# Nanobody substitutions at the interface with PaecuDRAFT_3176

The target is the UPF0342 protein PaecuDRAFT_3176 from Paenibacillus.

Target sequence: MNVHDKAYELAKSLRECPEAQALKAARAAVNGEAEASRMLNEFLERQHQLQHRMMGGEEPSPADLEMMNKLYEVLALNPLISRYFEAERRFGVMFDDVNRILGEGLKSVLE

Starting nanobody, numbered sequentially along the chain: QVQLQESGGGLVQPGGSLRLSCAASGFTLSDNAMYWVRQAPEKGLEWVSTIEPGNGKAYYKDSVKGRFTVSRDNAKNTLYLQMNSLKPEDAAQYYCARGLRGSIIAGNADYRGQGTQVTVSS

The two are predicted to dock like this:
Amino acid sequence: MNVHDKAYELAKSLRECPEAQALKAARAAVNGEAEASRMLNEFLERQHQLQHRMMGGEEPSPADLEMMNKLYEVLALNPLISRYFEAERRFGVMFDDVNRILGEGLKSVLE
Amino acid sequence: QVQLQESGGGLVQPGGSLRLSCAASGFTLSDNAMYWVRQAPEKGLEWVSTIEPGNGKAYYKDSVKGRFTVSRDNAKNTLYLQMNSLKPEDAAQYYCARGLRGSIIAGNADYRGQGTQVTVSS
């Protein structure tokens, strides 16, 4: 069994799964509406900046987390953004399940 | 299967205390960011607390800081929320959740439990 062939098959399955298609469609819907697009992009930029600072070793402050969670709550009032957040969550669950399965499969190799 | 089961809610008088539990299975709780969130009737989900993977550094919403304590018991794979000095505004359905793809923002979390009801009445 060729591991590379299976990796390409997995990548294709992830790209084509219902969760990925829903995420792509939800993002496209937000991008088609200027105000929703602007708000979501600002949120994603702030999220990226916080993640980048944390990868550099900075601890998030309680104020950072509260601000981000409040912003998420406000953005979820927009129907297009709310659909995007739900689609991202569903895809995130799928992706984490795949990573869990891979980790379980490697357990005997790394014992 | 990933599972989360909340318990420990109930009816309590103002100023009282409750300890909520969240039993996790299908994943190692200490390897994940974990959250407590709550939802009052006709309101959206509200972030309450985060505990980081590993050393378990904890974060709280300002309105519960000093009253609530999140902790975990890794041997039991269980998350706790100790709630002291409860107020009527703390009444809600409480959920625990697992951070997705390393997210520290509770809105991007995996909610699988039915929650546990906390009611505060005089």

All structures and binding outcomes described here are computed, not measured.

## CDR2 and CDR3 along the target helices

Candidate 1, p.Tyr59Val + p.Ile105Glu + p.Asn108Phe, ranks far worse than the starting nanobody, which is the current lead. In the lead, CDR2 Tyr59 rests against target Pro62 and Leu65, while in CDR3 Ile105 meets target Met68 and Asn108 makes only glancing contact. The candidate cannot be placed reliably on the target. A charge beside the nonpolar Met68 may be costly, but the three effects cannot be separated.

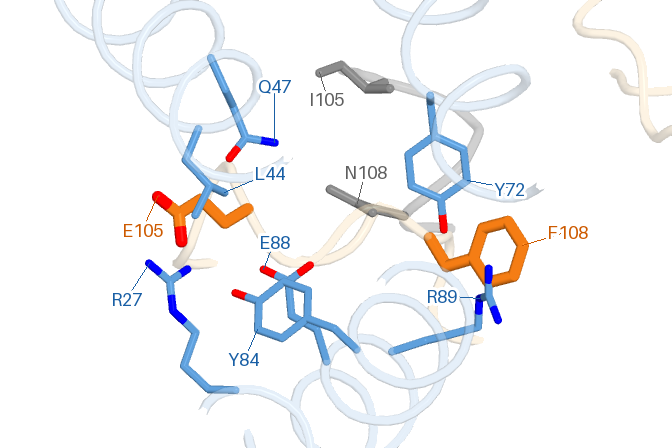
Substitutions p.Ile105Glu + p.Asn108Phe laid onto the lead's pose, with old side chains gray, new ones orange and target residues, including Gln47, Tyr72 and Glu88, blue. Only one of the repeated predictions is pictured each time, with dashes for its possible hydrogen bonds; the text follows the consensus of the predictions, so the two can differ.

Candidate 2, p.Leu100Lys + p.Ala106Ser, is a poorer predicted binder. In the lead's CDR3, Leu100 lies against target Arg89, Gly92 and Val93, and the Ala106 backbone hydrogen-bonds to target Asn69. The new binding geometry is uncertain, though lysine would plausibly suffer beside the positive Arg89.

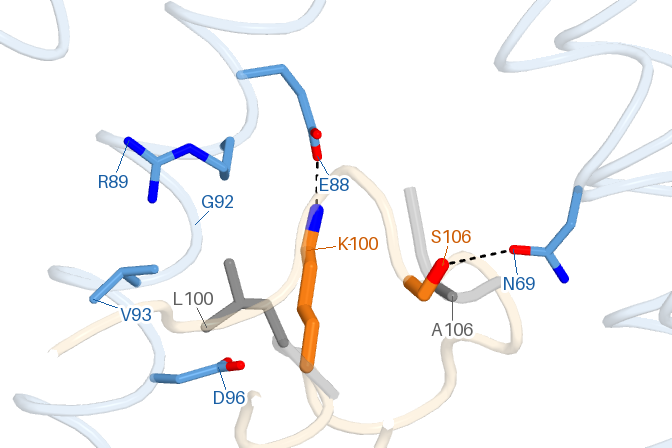
Substitutions p.Leu100Lys + p.Ala106Ser with target Asn69, Arg89, Gly92 and Val93.

Candidate 3, p.Arg98Asn + p.Leu100Ile + p.Ile105Val, ranks worse. It removes a CDR3 charge that lightly contacts target Asp96 and reshapes the side chains facing target Val93 and Met68. Without a dependable model of the complex, the cause stays open.

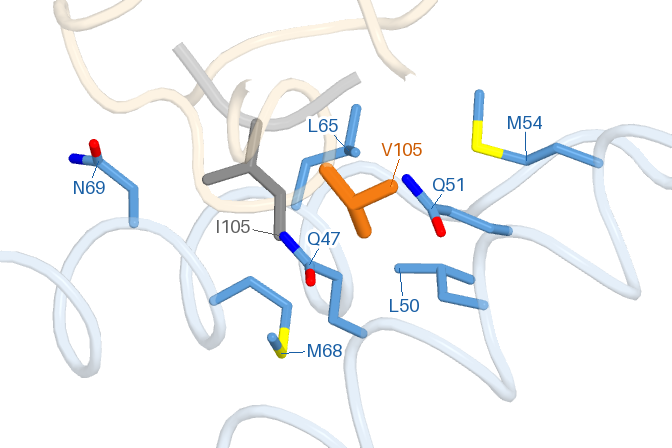
Substitution p.Ile105Val with target Leu65, Met68 and Asn69.

Candidate 4, p.Leu100Ala + p.Tyr111Arg, is expected to be a much weaker binder. Both original CDR3 residues lean on target Arg89. The new contacts cannot be assigned, but alanine offers less nonpolar surface, and the added arginine could repel Arg89.

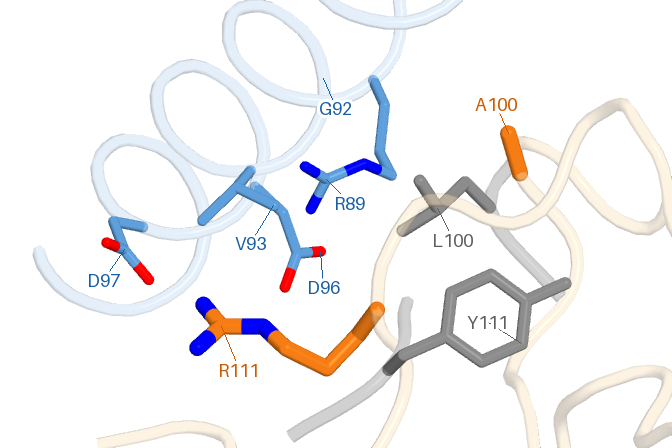
Substitutions p.Leu100Ala + p.Tyr111Arg with target Arg89, Gly92 and Val93.

Candidate 5, p.Leu100Asn + p.Asn108Phe, ranks far worse and has no reliable placement. A polar amide replaces the leucine beside target Val93, and a bulky ring replaces the asparagine near target Gln47, Tyr72 and Glu88. Either could be a poor match for its surroundings.

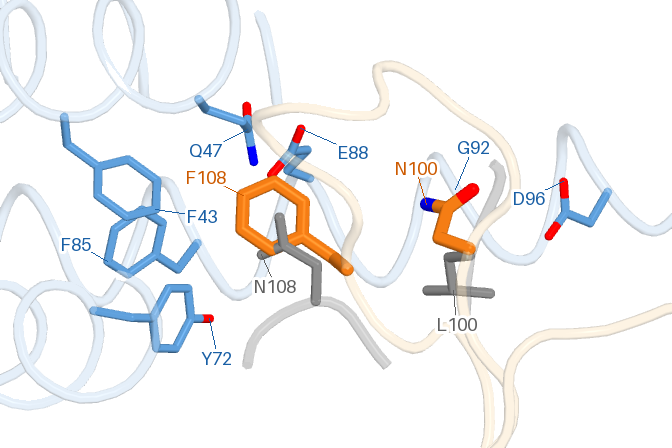
Substitutions p.Leu100Asn + p.Asn108Phe laid onto the lead's pose, with target Gln47, Tyr72, Glu88 and Gly92.

Candidate 6, p.Tyr59Val + p.Gly107Phe, is a poorer predicted binder, and its orientation is unresolved. Valine would cover less of target Pro62 and Leu65 than tyrosine does. In CDR3, a large side chain might disturb the backbone hydrogen bond from Gly107 to target Tyr72.

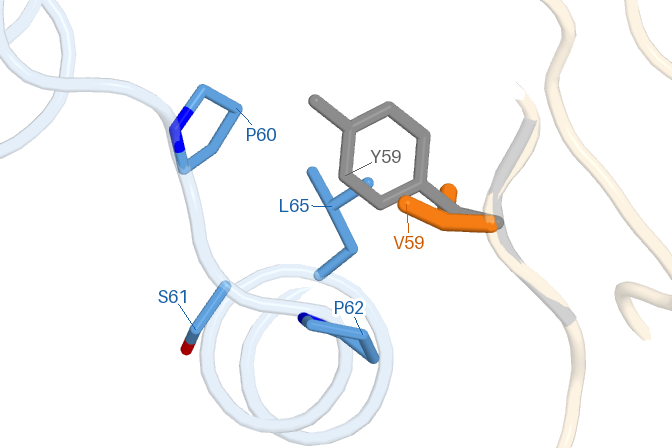
Substitution p.Tyr59Val laid onto the lead's pose, with target Pro60, Ser61, Pro62 and Leu65.

Candidate 7, p.Arg101Asn + p.Asp110Leu, ranks far worse, so the starting nanobody remains the current lead. Its CDR3 Arg101 forms a salt bridge with target Glu88, contacts Phe95 and makes a backbone hydrogen bond to Asp96, while binder Asp110 sits against target Val93. Asparagine cannot keep the salt bridge, which may contribute, although no trustworthy complex is available to show it.

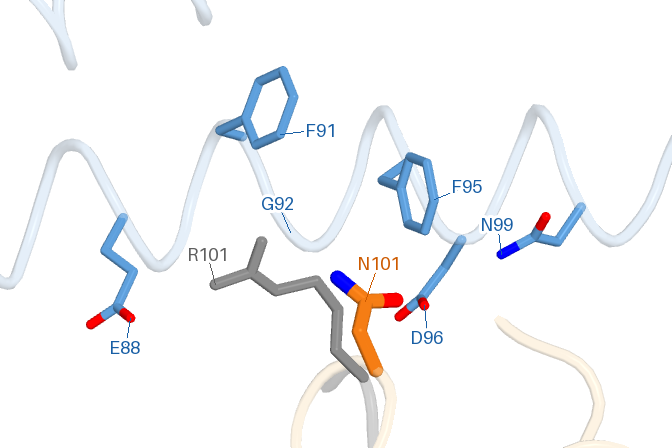
Substitution p.Arg101Asn with target Glu88, Phe95 and Asp96.

## The surface around target Gln47, Leu65 and Tyr72

Candidate 8, p.Tyr59Phe + p.Asn108Arg, is a far better predicted binder and becomes the current lead. Binder Phe59 keeps the contacts with target Pro62 and Leu65, which evidently need no hydroxyl. Where Asn108 only brushes the surface, Arg108 reaches target Gln47 with a hydrogen bond and Glu88 with a salt bridge. Elsewhere, binder Leu100 and Ile104 lose their close fit with target Arg89 and Met54, respectively, and binder Arg101 loses its backbone bond to target Asp96. The gain could come from the more hydrophobic ring, the new polar contacts or both.

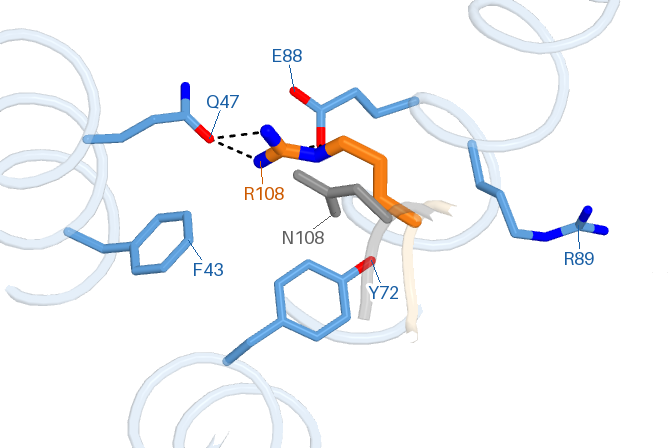
Substitution p.Asn108Arg with target Gln47, Tyr72 and Glu88.

Candidate 9, p.Glu52Leu + p.Ile105Val + p.Arg108Asn, ranks better and takes over as the current lead, retaining Phe59. Binder Val105 keeps the contacts that Ile105 makes in the preceding lead, with target Phe43, Met68 and Tyr72, and adds Asn69. A compact nonpolar side chain seems well suited to this largely hydrophobic patch. The restored Asn108 settles against target Tyr72, so the arginine's salt bridge is dispensable in this background.

In CDR2, neither Glu52 nor Leu52 holds a persistent target contact, so any effect there may be indirect. Binder Phe59 extends to target Pro60 and Ser61, and binder Gly102 gains a backbone hydrogen bond to target Gln51. Binder Ile104 gives up target Leu65 and a backbone bond to Asn69, and binder Ala109 loses one to target Arg89. The improvement cannot be assigned to any one substitution.

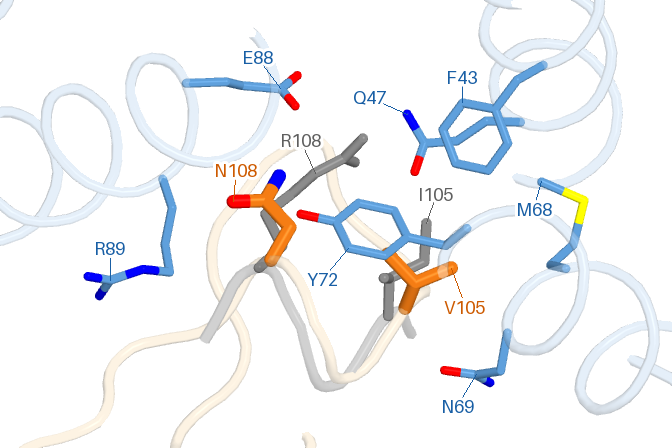
Substitutions p.Ile105Val + p.Arg108Asn with target Phe43, Met68, Asn69 and Tyr72.

Candidate 10, p.Ile104Leu + p.Gly107Ser + p.Asn108Gln, is expected to be a much weaker binder than this lead. CDR3 Ile104 fits against target Gln47, Leu50 and Met54, whereas leucine meets Met54, Pro60 and Leu65 and bonds through its backbone to Asn69. Binder Ser107 and Gln108 both touch target Tyr72, and the glutamine hydrogen-bonds to target Gln47 and Glu88. However, binder Gly102 loses its bond to target Gln51, and binder Val105 leaves target Asn69, suggesting a less favorable seating of the loop.

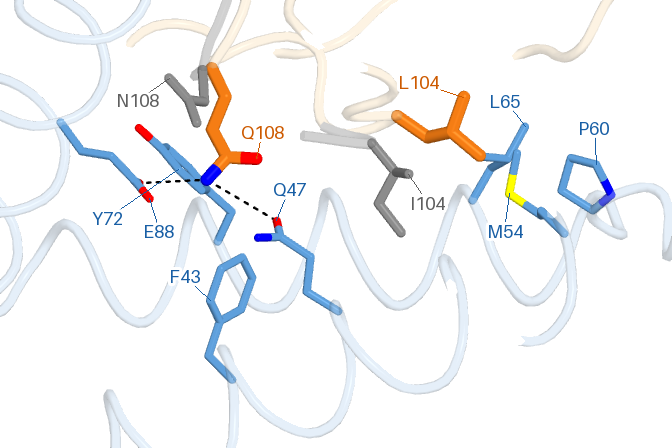
Substitutions p.Ile104Leu + p.Asn108Gln with target Gln47, Met54, Leu65, Tyr72 and Glu88.

Candidate 11, p.Thr50Val + p.Ile104Tyr + p.Ala109Arg, ranks far worse. CDR2 position 50 only grazes target Leu65 with either residue. Binder Arg109 adds a hydrogen bond to target Asn69, but Tyr104 keeps only Met54 of the isoleucine's three target partners, and binder Val105 loses target Phe43. The aromatic ring may be too bulky for this site.

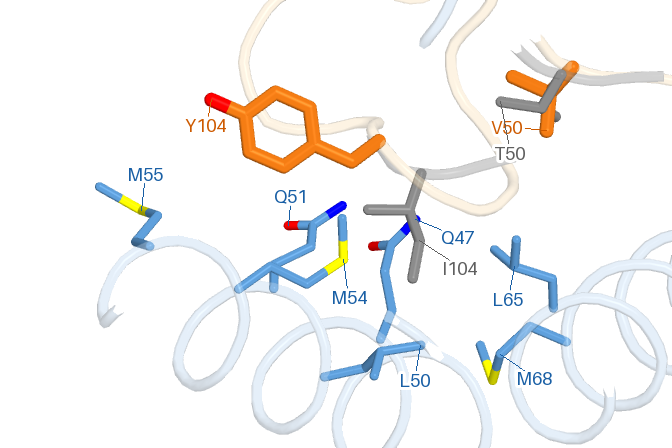
Substitutions p.Thr50Val + p.Ile104Tyr with target Gln47, Leu50, Met54 and Leu65.

## CDR3 between target Met68 and Asp96, and the CDR2 edge

Candidate 12, p.Thr50Gly + p.Arg101Trp, is a poorer predicted binder. In the current lead, Arg101 only skims target Asp96 and Asn99. Tryptophan instead lies against target Phe95, while binder Gly50 has no lasting contact. Nearby, binder Leu52 gains target Leu65, and binder Phe59 trades target Pro60 and Ser61 for Glu66. This rearrangement of CDR2 may outweigh the new aromatic contact.

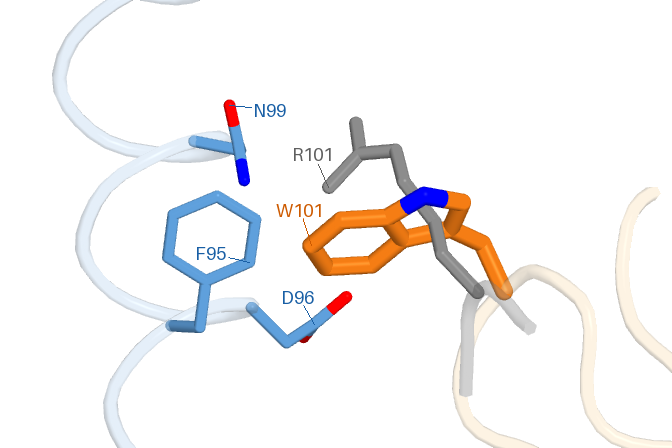
Substitution p.Arg101Trp with target Phe95, Asp96 and Asn99.

Candidate 13, p.Thr50Glu + p.Val105Ile, ranks far worse. Contacts at the substituted sites do not explain this: binder Ile105 has the same partners as valine, and position 50 stays at the margin of target Leu65. Elsewhere, binder Leu100 and Ile104 lose target Asp96 and Gln47, respectively. A charge near Leu65 or a shifted CDR3 could be responsible.

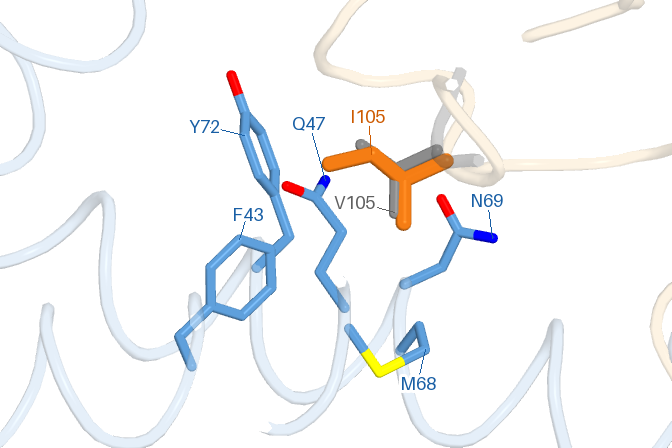
Substitution p.Val105Ile with target Phe43, Met68, Asn69 and Tyr72.

Candidate 14, p.Ser103Arg + p.Val105Leu, is expected to be a weaker binder. CDR3 Ser103 lies loosely by target Gln47 and Gln51, whereas arginine forms a salt bridge with target Glu88. Binder Leu105 keeps target Phe43, Met68 and Tyr72 but loses Asn69, and binder Ile104 and Asn108 draw away from target Gln47 and Tyr72, respectively. The larger side chains may loosen the fit of their neighbors.

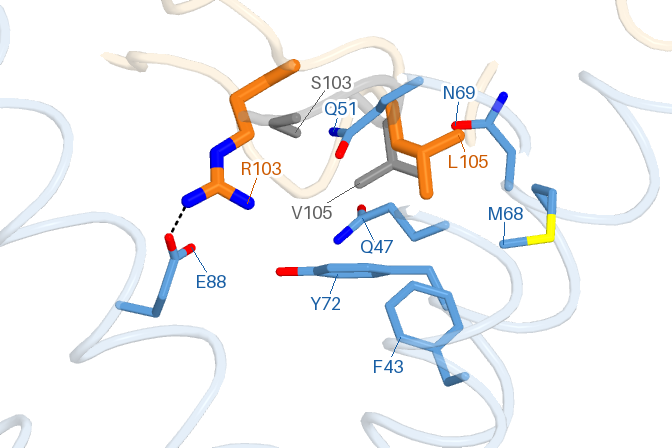
Substitutions p.Ser103Arg + p.Val105Leu with target Phe43, Met68, Tyr72 and Glu88.

Candidate 15, p.Arg101Lys + p.Ala109Gln + p.Asp110Glu, is a far poorer predicted binder. Binder Lys101 makes a backbone hydrogen bond to target Asp96, position 109 stays peripheral, and Glu110 preserves the contact with target Val93. The cost may lie elsewhere, since binder Arg98 loses its salt bridge with target Asp96 and framework Val2 separates from target Arg100.

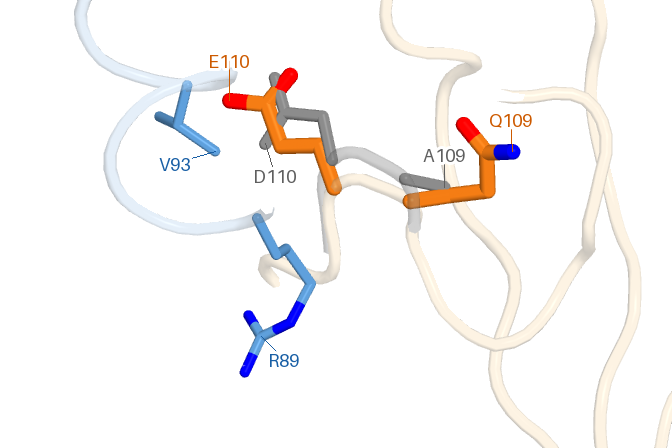
Substitutions p.Ala109Gln + p.Asp110Glu with target Arg89 and Val93.

Candidate 16, p.Leu100Asn + p.Arg101Thr + p.Gly107Gln, ranks far worse. Binder Leu100 fits closely against target Gly92, Val93 and Asp96, whereas asparagine makes only faint contact. Binder Thr101 hydrogen-bonds to Asp96, and binder Gln107 bonds to target Glu73 while resting on Asn69 and Tyr72. These additions apparently fail to offset the losses, which include the leucine's packing and the salt bridge from binder Arg98 to target Asp96.

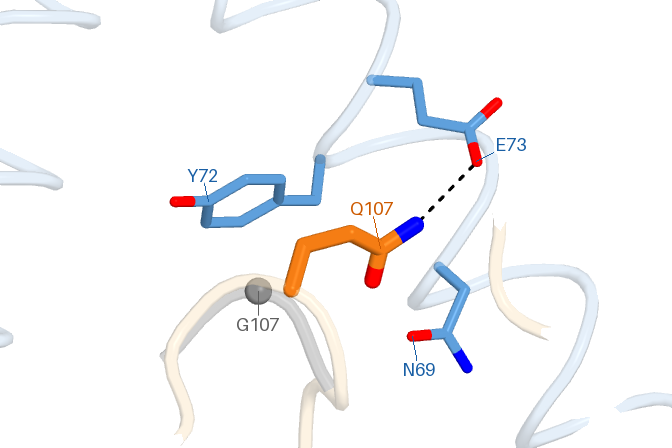
Substitution p.Gly107Gln with target Asn69, Tyr72 and Glu73.

## The interface as a whole

Candidate 9 is the best design overall. It differs from the start by p.Glu52Leu + p.Tyr59Phe + p.Ile105Val, ranks far better than the start and has a confidently modelled interface.

Final nanobody sequence: QVQLQESGGGLVQPGGSLRLSCAASGFTLSDNAMYWVRQAPEKGLEWVSTILPGNGKAFYKDSVKGRFTVSRDNAKNTLYLQMNSLKPEDAAQYYCARGLRGSIVAGNADYRGQGTQVTVSS

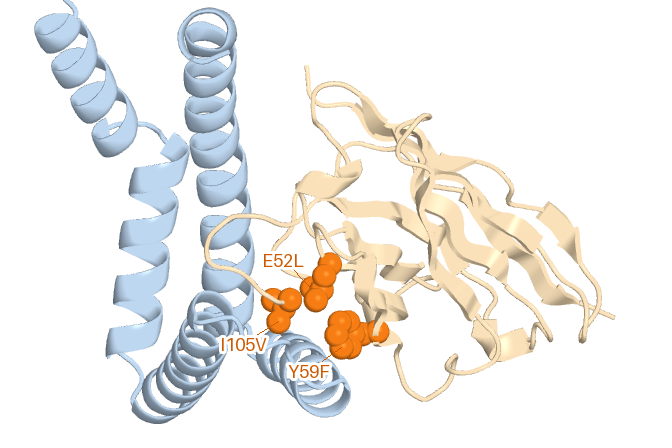
The whole final complex, with the target pale blue, the binder pale orange and the side chains that differ from the start as orange spheres.

Every candidate combines substitutions, so preferences at single positions are inferences. The predictions favor a CDR3 anchored by aliphatic side chains: Leu100 on target Gly92 and Val93, Ile104 on target Gln47, Leu50 and Met54, and Val105 among target Phe43, Met68, Asn69 and Tyr72. Aromatic rings cover the area around target Leu65, with Phe59 on the proline-rich stretch and framework Trp47 on the helix. The best design also carries Leu52, whose role the contacts leave unclear.

Around these anchors, the favored design keeps small residues at binder positions 102, 103, 106, 107 and 109, with backbone hydrogen bonds to target Gln51 and Asn69. Binder Lys57, Arg98 and Arg112 pair with target Glu59, Asp96 and Asp97, respectively, and binder position 108 accommodates asparagine or arginine.

The predictions disfavor combinations that shrink Leu100 or make it polar, remove the ring at 59, replace Thr50 or Ile104, put a charge at 105, or enlarge positions 103, 107 or 109. They favor preserving the nonpolar fit over adding hydrogen bonds or salt bridges at its expense.